Refining a helical minibinder against BH2626

The starting design was a 65-residue minibinder that laid two helices across the largely helical surface of its target, the UPF0358 protein BH2626 from Halalkalibacterium halodurans.

Target sequence: MSAETVTGHNEKAYALLKSDAEKIRKLIEVQLENLTMPQCPLYEEVLDTQMFGLSREIDFAIRLELIDEEQGKQLLSELERKLADLHEATVRK

Starting binder: SPEKEFKRAALDNAEELQKMIQFFKDVIDEDAKRDNSAIVKDLQEDMKEIQAIWRRAFYLVSLLP

All structures and changes in binding described here were computed, and none was measured in the laboratory.

At one end of the interface, binder Phe6 sat among target Leu27, Val30, Tyr43 and Val46. At the other, binder Phe24, Ile28, Leu43 and Ile50 gathered around target Phe60. Between them lay a polar stretch containing target Asp20, Gln50 and Glu57.

The first design combined the binder edits Ala10Asn, Asp12Trp, Glu16Ser and Phe24Met. The original residues met, respectively, target Leu27, the edge of Lys23, Ser19 and Lys23, and the hydrophobic patch around Phe60. Predicted affinity hardly moved, and the start remained the current lead. Asn10 and Ser16 hydrogen-bonded to target Gln50 and Asp20, and Trp12 leaned on target Lys23, but Met24 lost target Leu64 and Leu66. Gains and losses may have cancelled.

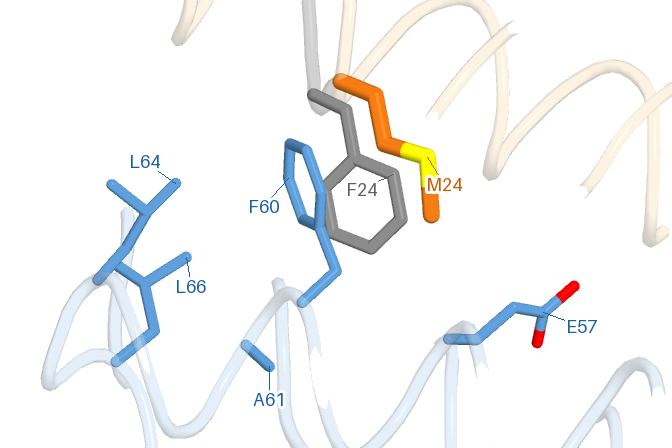
Phe24Met, with the old side chain in gray, the new one in orange, and target Glu57, Phe60, Ala61, Leu64 and Leu66 in blue. Here and below, any dashes link polar atoms that lie close in one sampled model; only those that persist from model to model count as bonds in the text.

The next design carried Asp12Ala, Asn13Gly, Phe24Leu and Asp46Glu. Asp12 and Asn13 lay by target Lys23, with Asn13 also bonding to target Gln50. Phe24 and Asp46 touched target Phe60, and Asp46 paired with target Arg63. Predicted affinity rose, and all four edits entered the current lead. The longer Glu46 bridged to both target Arg56 and Arg63, Leu24 met target Glu57, and the backbone of Ala10 now bonded to target Gln50. Smaller side chains may have let the first helix settle, although no single edit can be credited.

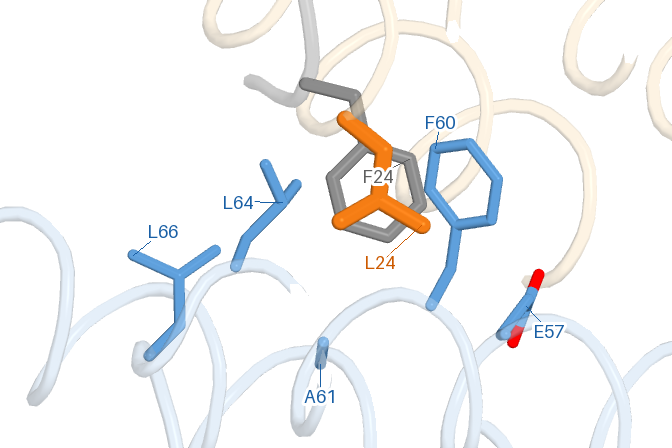
Phe24Leu beside target Glu57, Phe60, Ala61 and Leu64.

Leu17Asn changed a residue resting against target Gly53 and Glu57. This edit alone raised predicted affinity and was carried forward. Asn17 hydrogen-bonded to target Glu57 and made a backbone hydrogen bond with target Asp20, while binder Trp54 gained contact with target Gln50 and Gly53. An amide probably suited these acidic neighbours because, unlike leucine, its side chain can donate hydrogen bonds.

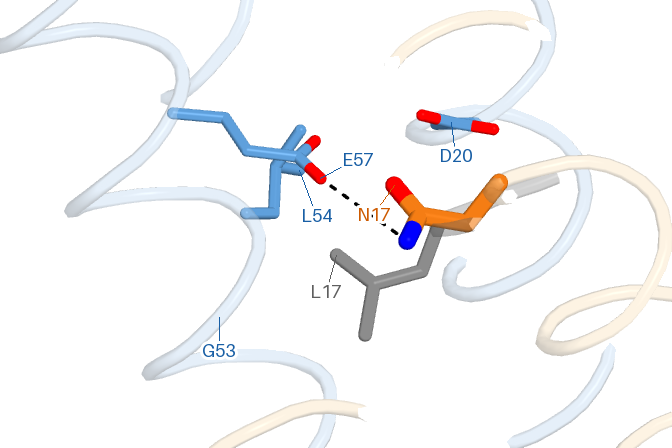
Leu17Asn among target Asp20, Gly53, Leu54 and Glu57.

Asn17Leu was then paired with Met20Thr, replacing that amide and a methionine lying on target Leu16 and Leu17. The design came out level with the current lead and was set aside. Leu17 gave up its hydrogen bonds, whereas Thr20 kept both leucine contacts and bonded to target Asp20. One polar interaction may have compensated for another.

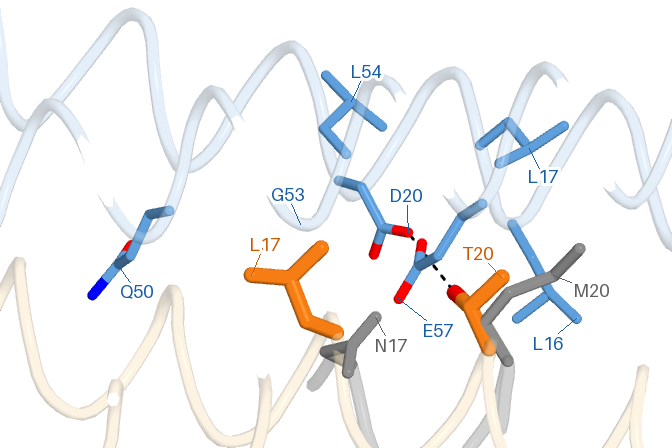
Met20Thr and Asn17Leu with target Leu16, Leu17, Asp20 and Glu57.

Arg34Glu and Arg56Tyr replaced two binder arginines, the first without a lasting partner and the second paired with target Glu45. Predicted affinity held steady, and neither edit was kept. Tyr56 hydrogen-bonded to target Glu45 and touched target Thr49, plausibly making up for the lost salt bridge.

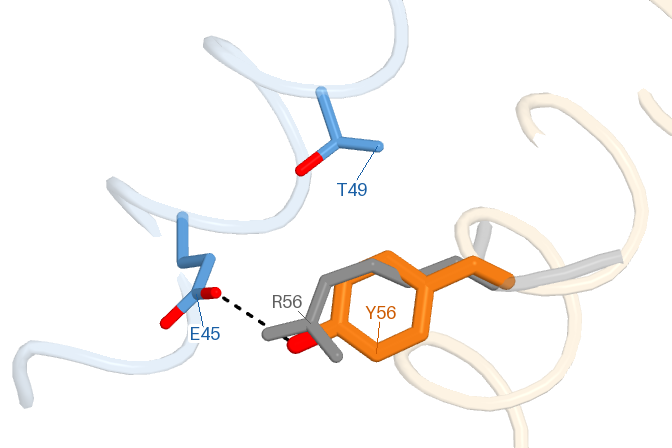
Arg56Tyr beside target Glu45 and Thr49.

In another design, Pro2Leu altered a contact with target Asn34 and Met37, and Met20Phe altered one with target Leu16 and Leu17. Predicted affinity fell, so the current lead stood. Leu2 lost target Met37, while Phe20 added target Ala13 and Glu57. More contact did not help, perhaps because a rigid ring fitted poorly beside the polar stretch.

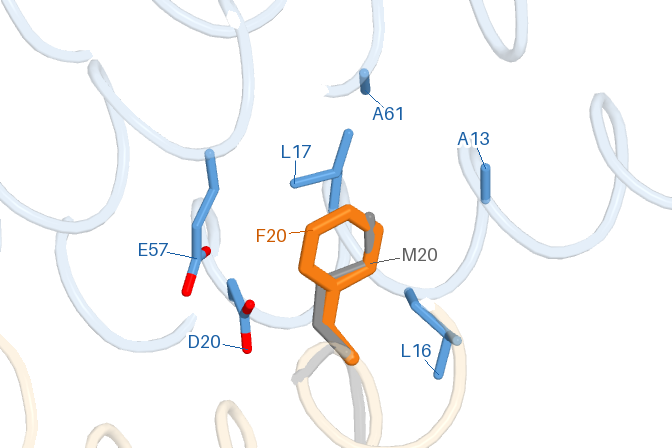
Met20Phe with target Ala13, Leu16, Leu17, Asp20 and Glu57.

Pro2Leu appeared again with Met47Phe, at a position touching target Phe60. There was no appreciable change in predicted affinity, and the pair was dropped. Phe47 kept the same partner, and Leu2 again lost target Met37. This tolerance of Leu2 suggests, without proving, that Phe20 caused the preceding fall.

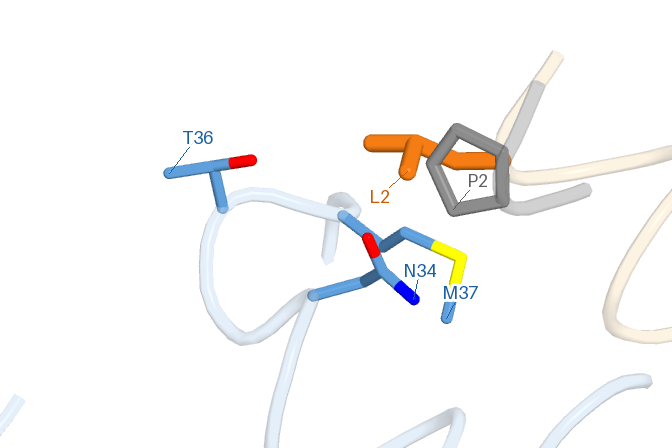
Pro2Leu near target Asn34, Thr36 and Met37.

Ala10Trp and Arg34Tyr came next. Ala10 sat against target Leu27 and Gln50, while Arg34 had no consistent contact. The pair lowered predicted affinity and was discarded. Trp10 spread across target Lys23, Leu27 and Gln50, and Tyr34 found no partner. Binder Glu16 lost its bond to target Ser19, so the bulky indole may have displaced the helix.

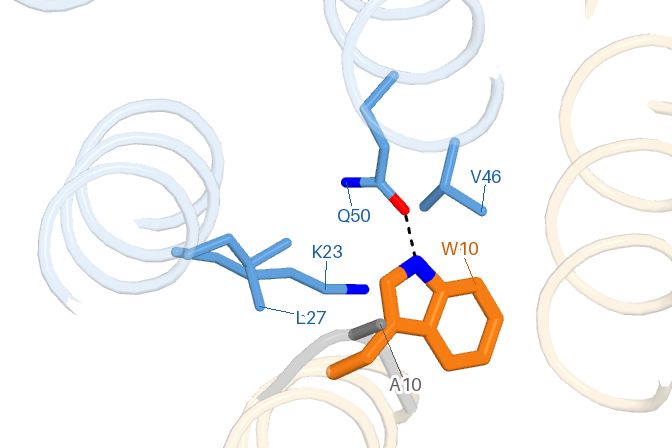
Ala10Trp among target Lys23, Leu27, Val46 and Gln50.

Ile28Leu and Arg56Phe changed residues that met target Phe60 and Glu45, respectively. With predicted affinity about the same, the current lead stayed. Leu28 preserved its contact, but Phe56 only grazed target Glu45 and Thr49, suggesting that the salt bridge there contributed little.

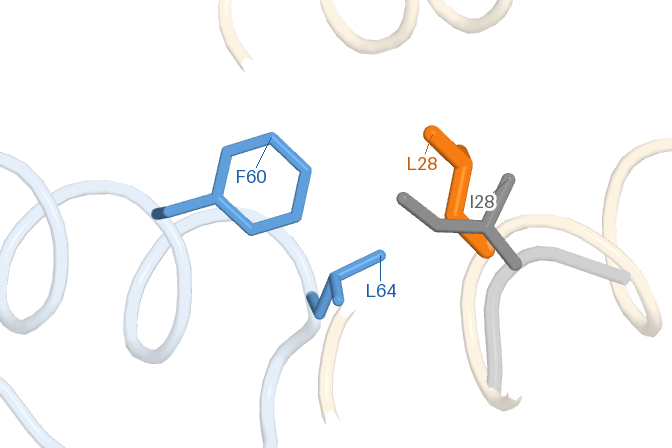
Ile28Leu beside target Phe60 and Leu64.

Met20Thr was next combined with Val27Ile. Met20 lay on target Leu16 and Leu17, and Val27 only brushed target His9. Predicted affinity rose slightly, making this design the current lead. Thr20 added a hydrogen bond to target Asp20, and Ile27 reached target His9, Leu64 and Leu66. The hydroxyl, the extra hydrophobic reach or both could account for the gain.

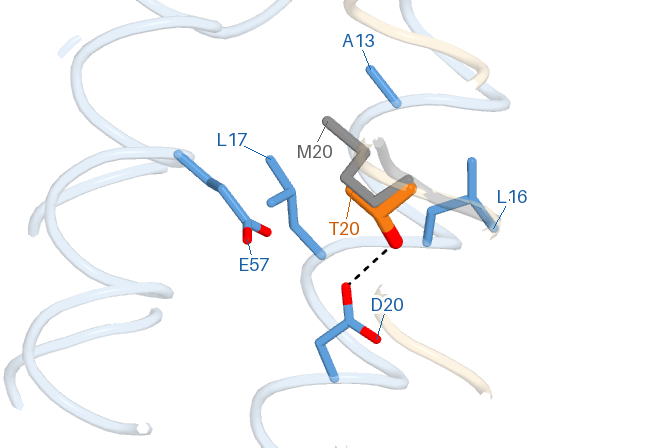
Met20Thr with target Leu16, Leu17 and Asp20.

Glu16Ser and Asn17Leu replaced side chains that hydrogen-bonded to target Ser19 and Glu57. Predicted affinity was essentially unchanged, and the edits were not retained. Ser16 bonded to target Asp20, and Leu17 touched target Ile24 and Leu54. Relieving the repulsion between binder Glu16 and target Asp20 may have offset the loss of the amide.

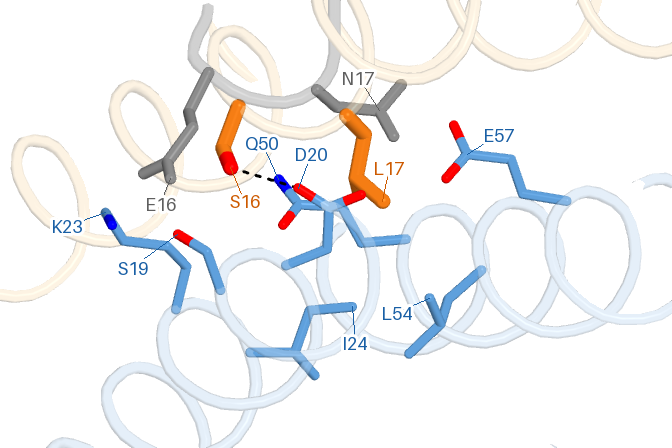
Asn17Leu and Glu16Ser with target Ser19, Asp20, Ile24, Leu54 and Glu57.

Phe23Thr and Ile53Tyr edited both helices. Phe23 covered target His9, Lys12, Ala13 and Leu16, while Ile53 met target Phe52 and Arg56. A fall in predicted affinity left the current lead in place. Thr23 kept only target Lys12 and Leu16, and Tyr53 left target Arg56 for Thr49 and Gly53. Either change in packing could have been costly.

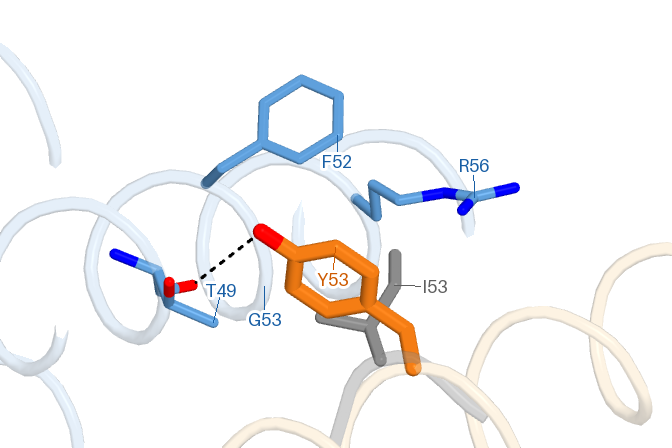
Ile53Tyr among target Thr49, Phe52, Gly53 and Arg56.

Phe23Ile alone then replaced the ring that spanned target His9 to Leu16. Predicted affinity stayed level, and the edit was not adopted. Ile23 merely skimmed target Lys12 and Leu16, so the contacts do not explain the tolerance. The ring appeared dispensable, which casts some suspicion on Tyr53 in the preceding design.

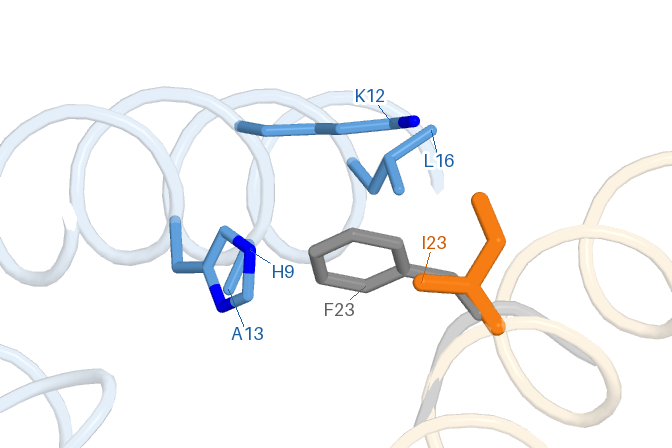
Phe23Ile beside target His9, Lys12, Ala13 and Leu16.

Ala10Gln, Ala14Thr, Leu24Met and Leu43Ile were made together. Both alanines lay near target Gln50, and both leucines touched target Phe60. Predicted affinity fell, and none was kept. Gln10 bonded to target Gln50, Thr14 made no lasting contact, and Met24 and Ile43 reached target Leu66 and Leu64, respectively. Losing the backbone bond at position 10 may have mattered, but other designs lost it without penalty, leaving the cause unclear.

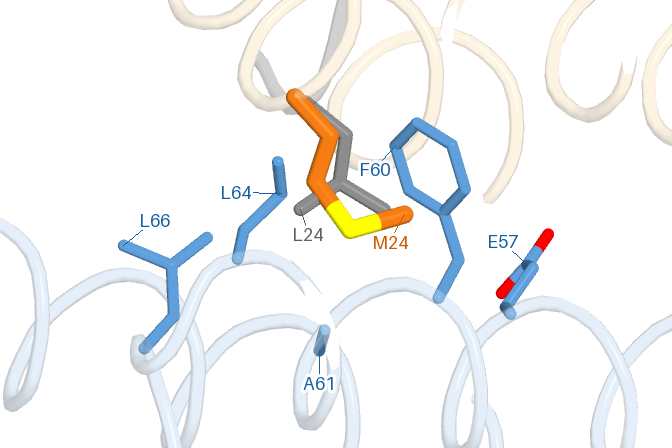
Leu24Met with target Glu57, Phe60, Ala61 and Leu66.

Ala9Trp enlarged a residue that scarcely reached target Leu27. It made no clear difference to predicted affinity and was left out. Trp9 lay across target Lys23, Lys26 and Leu27, but covering flexible lysines probably offered little benefit.

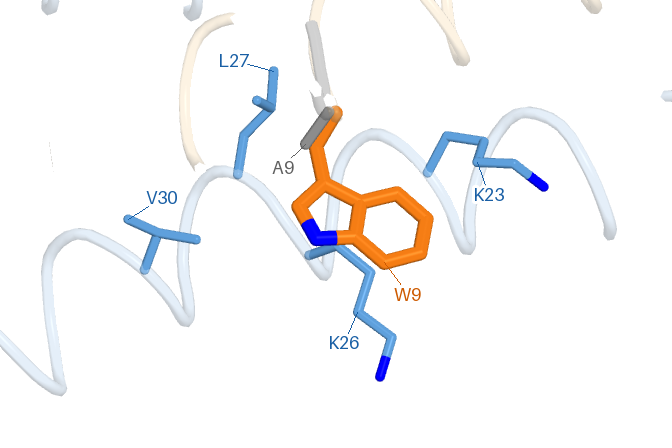
Ala9Trp beside target Lys23, Lys26, Leu27 and Val30.

The best design overall carried Asp12Ala, Asn13Gly, Leu17Asn, Met20Thr, Phe24Leu, Val27Ile and Asp46Glu. Its predicted affinity was far above that of the start, and its interface was modelled with confidence.

Final binder: SPEKEFKRAALAGAEENQKTIQFLKDIIDEDAKRDNSAIVKDLQEEMKEIQAIWRRAFYLVSLLP

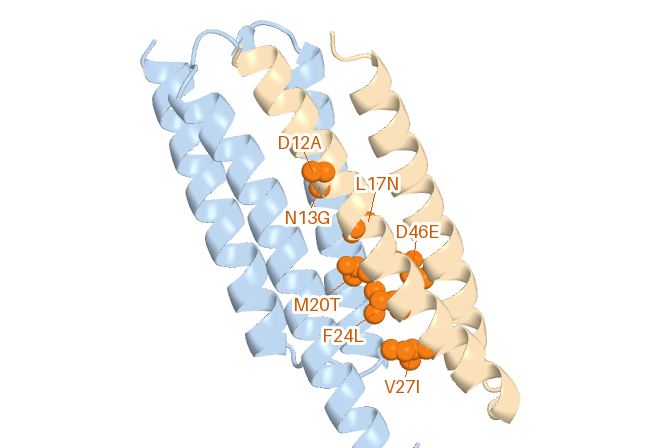
The whole final complex, with the target in pale blue, the binder in pale orange, and side chains that differ from the start as orange spheres.

Against this target, the predictions favor an interface with hydrophobic ends and a polar middle. At one end, binder Phe6 and Leu64 cover target Tyr43 and Val46, although neither was varied. At the other, aliphatic side chains at binder positions 24, 27, 28, 43 and 50 surround target Phe60 and Leu64, with binder Glu46 pairing with target Arg56. In the middle, binder Asn17 and Trp54 offer hydrogen bonds to target Glu57, as Thr20 does to target Asp20. Only Asn17 showed its benefit in isolation.

The predictions also favor small residues at binder positions 10 and 13, and tolerate some variety at 9, 23 and 56. They argue against tryptophan or glutamine at 10 and aromatic rings at 20 and 53, though each of these warnings rests on a design with more than one edit.